The target is a general stress protein from Thermoactinomyces: MIENRGQLEEVLAGYDRLLLFKHSTRCPVSAQAFDEFQRFLKNTDADRRVPAAVVHVIEQREVSDAVSERFGIRHESPQVMWIKDGKVCWHTSHSNITAEKIGQAVSEPR

The starting binder is a nanobody, numbered sequentially along its chain: QVQLQESGGGLVQAGGSLRLSCAASGNSISRYNIGWYRQAPGKEREFVAAIFRNGNILYADSVKGRFTISRDNAKNTVYLQMNSLKPEDTAVYYCASRSKGYWGQGTQVTVSS

Backbone model:
Amino acid sequence: MIENRGQLEEVLAGYDRLLLFKHSTRCPVSAQAFDEFQRFLKNTDADRRVPAAVVHVIEQREVSDAVSERFGIRHESPQVMWIKDGKVCWHTSHSNITAEKIGQAVSEPR
Amino acid sequence: QVQLQESGGGLVQAGGSLRLSCAASGNSISRYNIGWYRQAPGKEREFVAAIFRNGNILYADSVKGRFTISRDNAKNTVYLQMNSLKPEDTAVYYCASRSKGYWGQGTQVTVSS
């Protein structure tokens, strides 16, 4: 879990590929999307596992705002982003967050 | 495999400038995401700046606007231009491909008031 802007910078610099989830712990839609995100992580083969991180959009608002500012992507909650070499290659939000769609995005060669 | 070696550290007065170099050998530096990290005595190592292989750049908030990272593929080297140096920038500076686990040995930067 990313708790401040410095940790966000460390995670973005430290991984070539990163799956980032923006989570609202008080929102049922976010809870359903988070279950899908966790199902993707649990069902992924070991050799296809990717680093993943979570931002709590209410408790860590500064971090959530920094993500939107960094990538120029409108904030949504819930929201998931696939980041490669510091660039968001794919993102989706709300009910569109499914384990299948995450799996498709992380399997693309670019 | 790649070996990274830092140079350019030293003693400088506050407000001054230094340029650090991270020279790569054994492989092309353009194949790696390269970052600068620093560690002051008694503190944890912290991120400073990174240049990704696709050319994207990331700066820590504490150095944004003062430090500039760049890459010269012909010289197989990544640079960190440090301007407007402050005493709190005093640290050992490391270049690294953190995701691949390659680290330099570090170069000391000391900023006097």
């Amino acid at each position: 879990m990313i708790e401040n802007r410095g940790q966000l910078e460390e995670v973005l610099a430290g991984y070539d590929r990163l799956l980032l989830f923006k989570h609202s712990t008080r929102c049922p839609v976010s809870a359903q999307a988070f279950d899908e995100f966790q199902r993707f992580l649990k069902n992924t083969d070991a050799d296809r596992r990717v680093p993943a991180a979570v931002v709590h959009v209410i408790e860590q608002r500064e971090v959530s705002d920094a993500v939107s500012e960094r990538f120029g992507i409108r904030h949504e909650s819930p929201q998931v982003m696939w980041i490669k070499d510091g660039k968001v290659c794919w993102h989706t939000s709300h009910s569109n967050i499914t384990a299948e769609k995450i799996g498709q995005a992380v399997s693309e060669p670019r | 495999q790649v070996q990274l070696q830092e140079s350019g550290g030293g003693l400088v007065q506050a407000g001054g400038s230094l340029r650090l170099s991270c020279a790569a050998s054994g492989n092309s530096i353009s194949r790696y995401n390269i970052g600068w990290y620093r560690q002051a005595p008694g503190k944890e190592r912290e991120f400073v700046a990174a240049i990704f292989r696709n050319g994207n750049i990331l700066y820590a908030d504490s150095v944004k606007g003062r430090f500039t990272i760049s890459r010269d593929n012909a010289k197989n080297t990544v640079y960190l231009q440090m301007n407007s140096l402050k005493p709190e920038d005093t640290a050992v500076y490391y270049c690294a491909s953190r995701s691949k686990g390659y680290w330099g040995q570090g170069t000391q930067v000391t900023v006097s008031s």

The site joins a helical stretch of the target (R5, E9, E10, L12, A13, G14) to loops carrying Y15, D16, D85 and G86, with R70 and K87 nearby. The nanobody approaches with all three CDR loops, while its framework residues F47 and D61 meet the helix. Every structure and binding outcome here is computed, not measured.

## Step 1: N56Q

Is N56Q expected to keep, gain or lose binding?

Prediction: Likely to gain, making it the running best.

In the binder's CDR2, N56 hydrogen-bonds to the backbone of target D85. The longer glutamine gives that up and only grazes target D85, G86 and K87, so the contacts do not explain the gain.

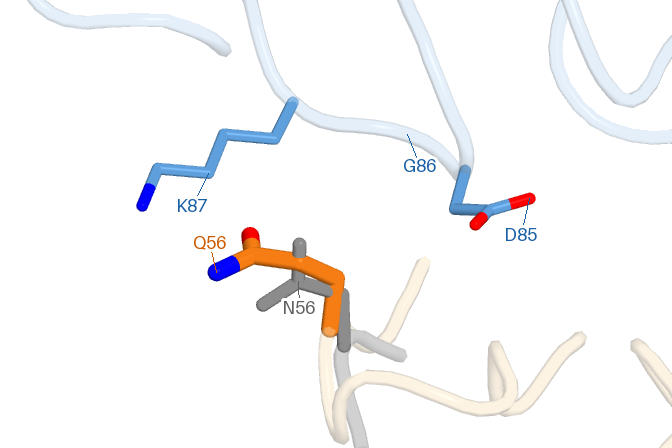
N56Q beside target D85, G86 and K87, with the old side chain gray, the new one orange and target residues blue. These views use one predicted model apiece and draw its polar contacts as dashes; a bond that most other predictions lack is treated as absent in the text.

## Step 2: N33Y + F52A

Is N33Y + F52A predicted to bind more strongly?

Prediction: No, far more weakly.

Binder N33, in CDR1, hydrogen-bonds to target D16 and D85, while F52, in CDR2, rests against target D85 and G86. The variant has no reliable modelled pose. Either added bulk at 33 or the missing ring at 52 could be responsible.

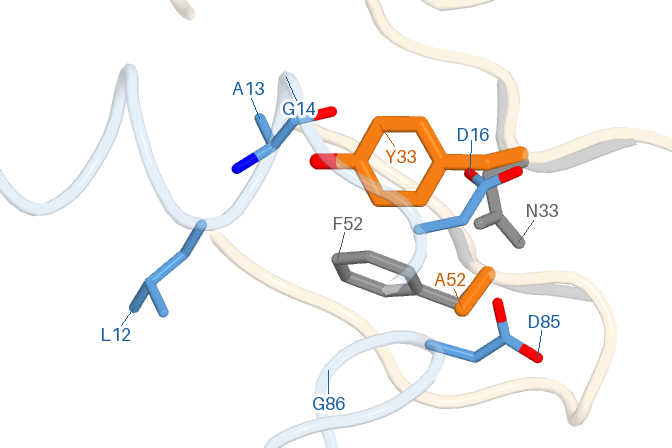
N33Y + F52A overlaid on the earlier pose, near target D16, D85 and G86.

## Step 3: R53Q + N54I

Weaker or stronger: the binder with R53Q + N54I?

Prediction: Much weaker.

In CDR2, R53 forms salt bridges with target D16 and D85, and N54 hydrogen-bonds to the D85 backbone. No convincing pose emerges. Removing both a positive charge and a polar side chain plausibly suits this acidic patch poorly.

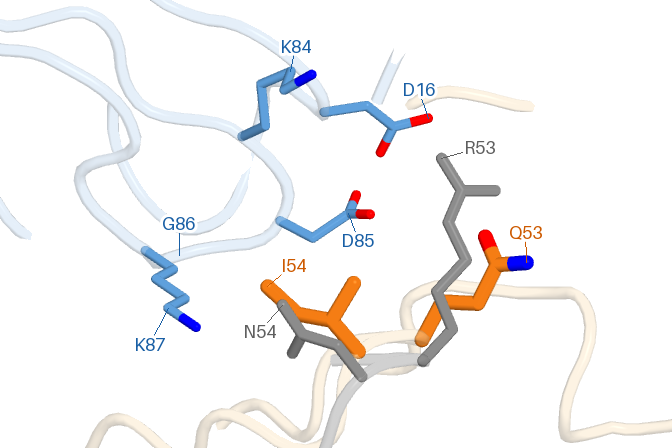
R53Q + N54I overlaid on the earlier pose, near target D16 and D85.

## Step 4: N33K + L58G

Should N33K + L58G keep, gain or lose binding?

Prediction: Likely to lose.

The lysine forms a salt bridge with target D16 and reaches the backbone of L12, A13 and Y15, but drops the bond to D85. In CDR2, L58 lies against target E9, L12, A13 and R70, whereas glycine only brushes E9. Binder R53 also loses target D16. Lost packing may outweigh the new bonds.

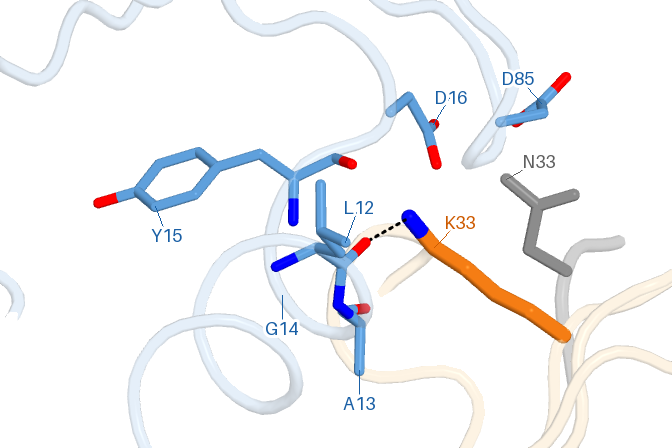
N33K with target L12, A13, Y15, D16 and D85.

## Step 5: F52R + R53K

Does F52R + R53K look like a stronger binder?

Prediction: No, a far weaker one.

The swaps replace the ring against target D85 and G86 and shorten the side chain that reaches D16 and D85. The complex cannot be placed with confidence, which suggests that positive charge alone is not enough here.

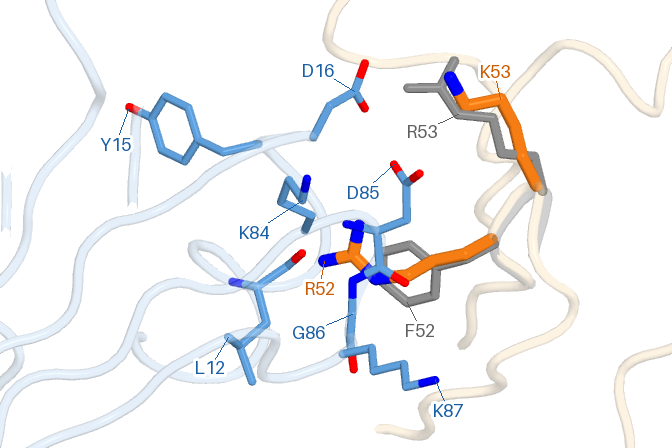
F52R + R53K overlaid on the earlier pose, near target D16, D85 and G86.

## Step 6: N54D

Weaker or stronger with N54D?

Prediction: Much weaker.

Aspartate is about the size of asparagine, but cannot donate a hydrogen bond to the backbone of target D85, and it brings negative charge near that acidic residue. Both may contribute, though there is no dependable pose to check.

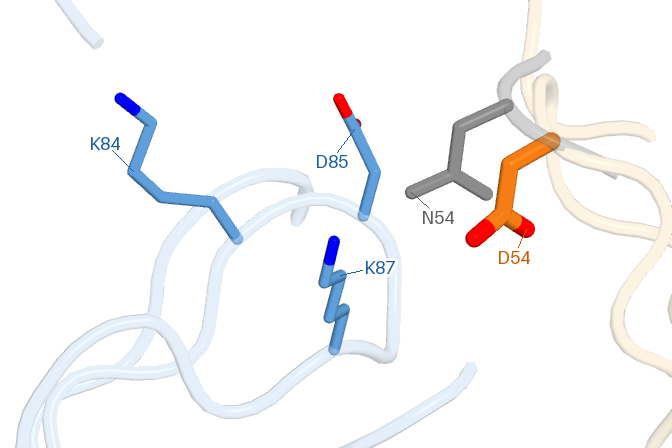
N54D with target K84, D85 and K87.

## Step 7: N54S + R98K

Is N54S + R98K likely to keep, gain or lose binding?

Prediction: Likely to gain, and both swaps join the running best.

Serine preserves the bond to the target's D85 backbone and adds contact with K87. In CDR3, lysine retains arginine's salt bridge to target E10 and its contact with G14. Binder F52 now also meets target L12 and A13, and S99 meets Y15, while R53 lets go of D16. The fit may be snugger, but neither swap can take sole credit.

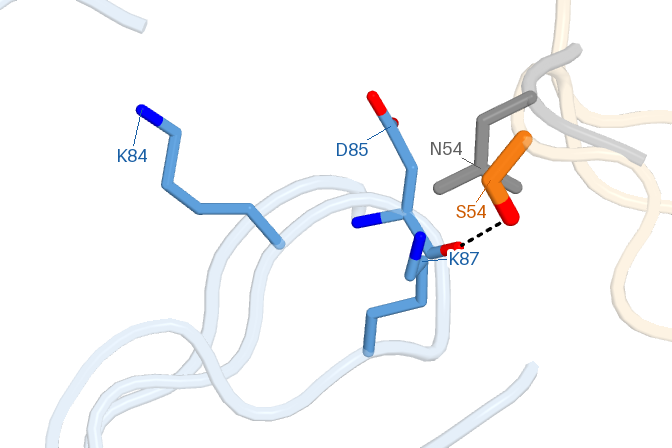
N54S with target K84, D85 and K87.

## Step 8: N33Y + R53W

Is N33Y + R53W predicted to bind more tightly?

Prediction: No, far more weakly.

Large rings replace N33, which bonds to target D16 and D85, and R53, which pairs with D85. No trustworthy pose results. Crowding or the lost charge could be the cause.

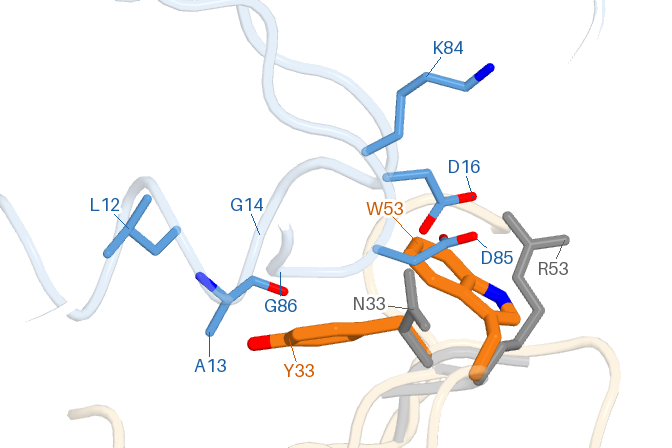
N33Y + R53W overlaid on the earlier pose, near target D16 and D85.

## Step 9: A50F + F52I

Weaker or stronger: A50F + F52I?

Prediction: Much weaker.

Binder A50, in CDR2, only skims target A13, while F52 spans L12, A13, D85 and G86. The variant finds no clear pose. A ring may not fit at 50, or branched isoleucine may be a poor substitute for the flat ring at 52.

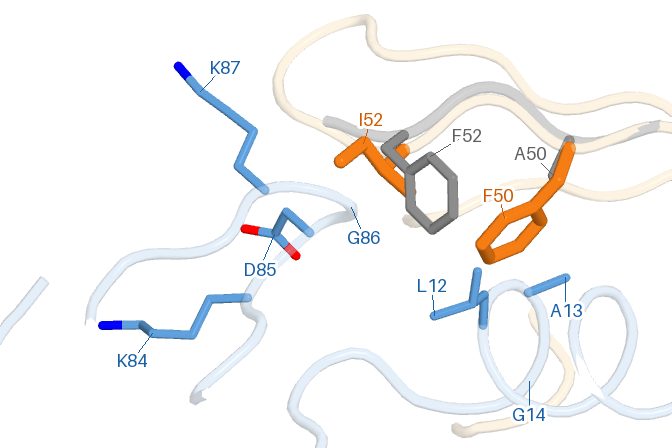
A50F + F52I overlaid on the earlier pose, near target L12, A13, D85 and G86.

## Step 10: S99R

Would S99R keep, gain or lose binding?

Prediction: Likely to lose.

In CDR3, S99 touches target Y15 and hydrogen-bonds to D16. Arginine lies against G14 and Y15 and bonds to Y15 instead. Neighboring binder K98 loses target E10 and G14, so the long side chain may be displacing a useful salt bridge.

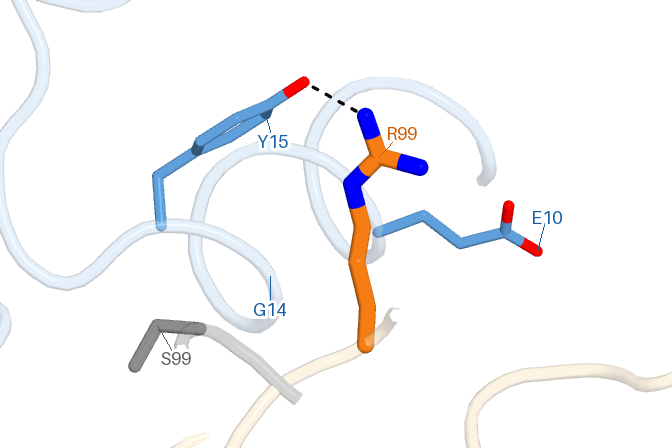
S99R with target E10, G14 and Y15, the old binder overlaid on the new pose.

## Step 11: S99D + K100L

Is S99D + K100L expected to bind more strongly?

Prediction: No, it appears comparable, and the running best stays.

Leucine gives up the salt bridge from K100, in CDR3, to target D16. Binder D99 sits near that same negative charge, but makes hydrogen bonds to the target backbone at G14 and D16, which may compensate.

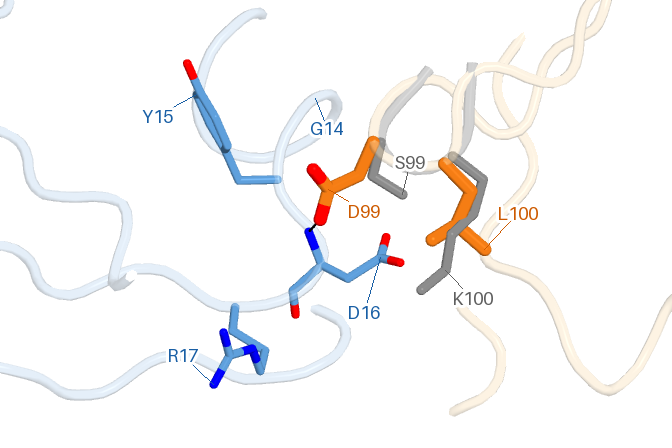
S99D + K100L with target G14, Y15, D16 and R17.

## Step 12: F52Y + K98E

Weaker or stronger with F52Y + K98E?

Prediction: Much weaker.

Tyrosine stays against target D85 and G86, trading packing on L12 and A13 for a bond to the L12 backbone. Glutamate loses the salt bridge to target E10, and binder F47 loses E10 too. Charge reversal is a plausible cause, though the swaps are not separated.

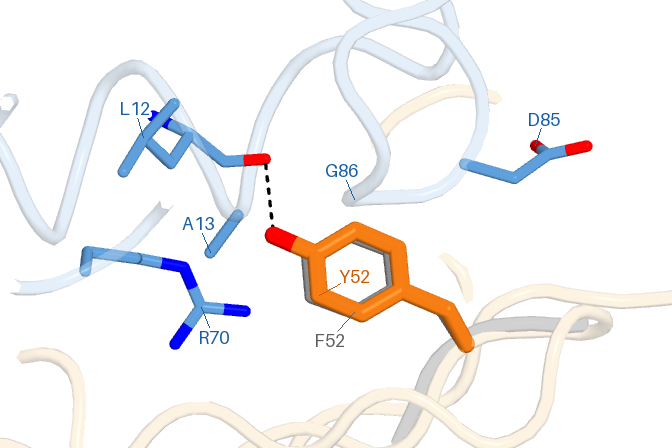
F52Y with target L12, A13, D85 and G86.

## Step 13: K98G + K100R

Should K98G + K100R keep, gain or lose binding?

Prediction: Likely to lose a great deal.

Glycine cannot reach target E10, and arginine holds no lasting contact where K100 paired with target D16. Binder S99 also loses target Y15 and D16. CDR3 appears to have lost most of its grip.

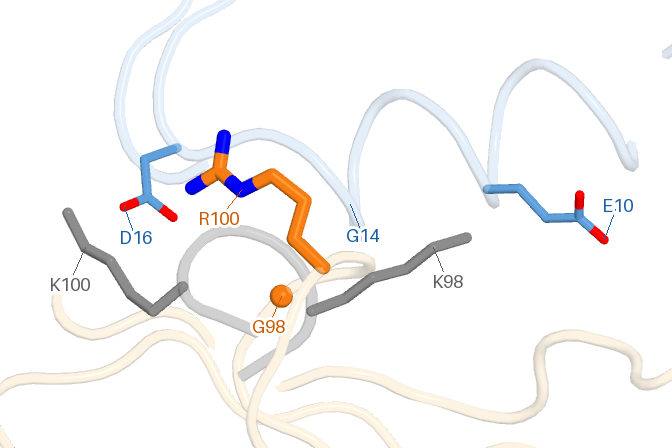
K98G + K100R with target E10, G14 and D16.

## Step 14: N33Q

Is N33Q predicted to bind more strongly?

Prediction: No, more weakly.

Glutamine has the same amide on a longer side chain. It bonds to the backbone of target A13 in place of D16 and D85, suggesting that asparagine's shorter reach suits those aspartates.

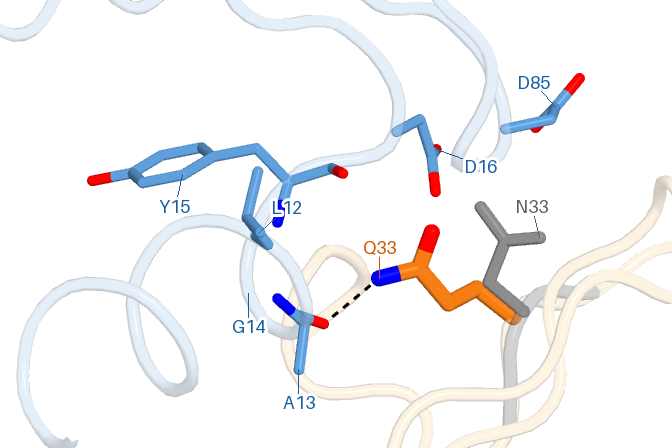
N33Q with target A13, D16 and D85.

## Step 15: R53L + S54A

Weaker or stronger: R53L + S54A?

Prediction: Much weaker.

Leucine cannot form R53's salt bridge with target D85, and alanine lacks the hydroxyl S54 offers to that residue's backbone. There is no reliable pose. As in step 3, the target's loop seems to need polar partners.

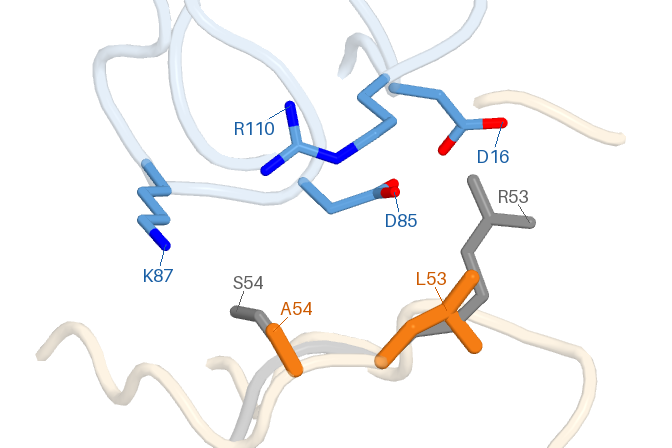
R53L + S54A with target D16, D85 and K87.

## Step 16: F52Y + L58P

Is F52Y + L58P expected to keep, gain or lose binding?

Prediction: Likely to gain, and both swaps enter the running best.

Tyrosine remains against target D85 and G86 and now bonds to the A13 backbone. Proline keeps leucine's contact with target E9 and R70, but not L12, and may stiffen CDR2. Binder Q56 gains a hydrogen bond to target R70, and K98 to the E10 backbone, while binder I57 and D61 lose backbone bonds to R70 and E9. Either swap could drive the gain.

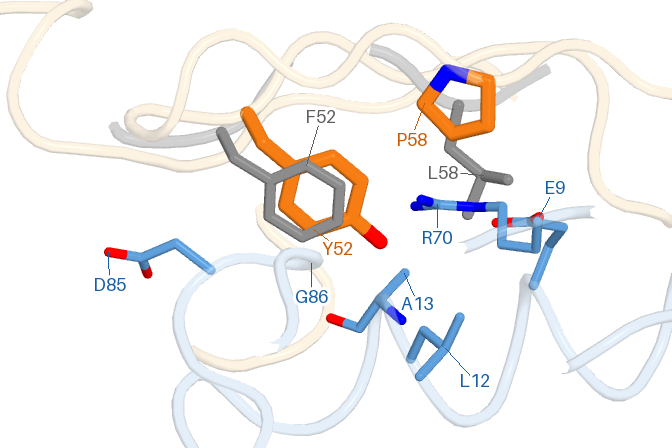
F52Y + L58P with target E9, L12, A13, R70, D85 and G86.

## Step 17: Y52S

Does Y52S look like a stronger binder?

Prediction: No, a far weaker one, so the running best stands.

Serine keeps a hydroxyl but is probably too short to reach target A13 while covering D85 and G86. No convincing pose emerges, and this lone swap suggests that the ring matters.

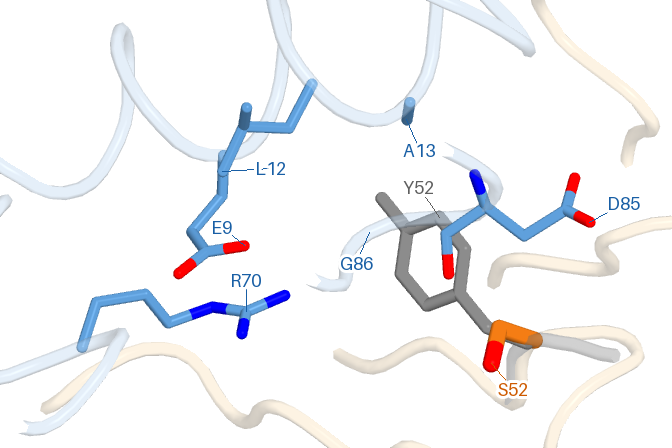
Y52S overlaid on the earlier pose, near target A13, D85 and G86.

## What this target wants

The best design overall carries F52Y + N54S + N56Q + L58P + R98K. It has a confidently modelled interface and is predicted to bind far better than the start.

Its sequence is: QVQLQESGGGLVQAGGSLRLSCAASGNSISRYNIGWYRQAPGKEREFVAAIYRSGQIPYADSVKGRFTISRDNAKNTVYLQMNSLKPEDTAVYYCASKSKGYWGQGTQVTVSS

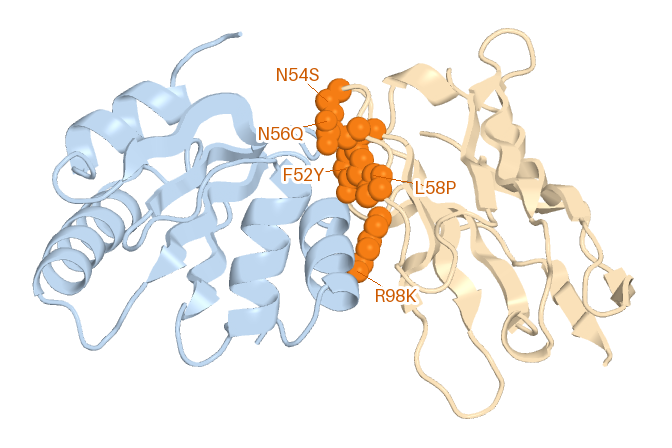
The final complex, with the target pale blue, the binder pale orange and side chains changed from the start as orange spheres.

The predictions favor an aromatic ring at binder position 52, lying against target D85 and G86, with precise polar partners around it. These are asparagine at 33 for target D16 and D85, arginine at 53 for D85, and a small hydrogen-bond donor at 54 for the D85 backbone.

Along the target helix, they favor a positive charge at binder 98 facing E10 and a compact residue at 99. Binder F47 and P58 supply packing, D61 pairs with target R5, and Q56 reaches target R70. The salt bridge from binder K100 to target D16 appears negotiable, at least alongside S99D.

The clearest things to avoid, each predicted from a single swap, are glutamine at binder 33, serine at 52, aspartate at 54 and arginine at 99. Paired swaps also caution against bulk at 33 or 50, glycine at 58, and removing the positive charge at 53 or 98. Although the site is acidic, the predictions reward charge only where the side chain also fits.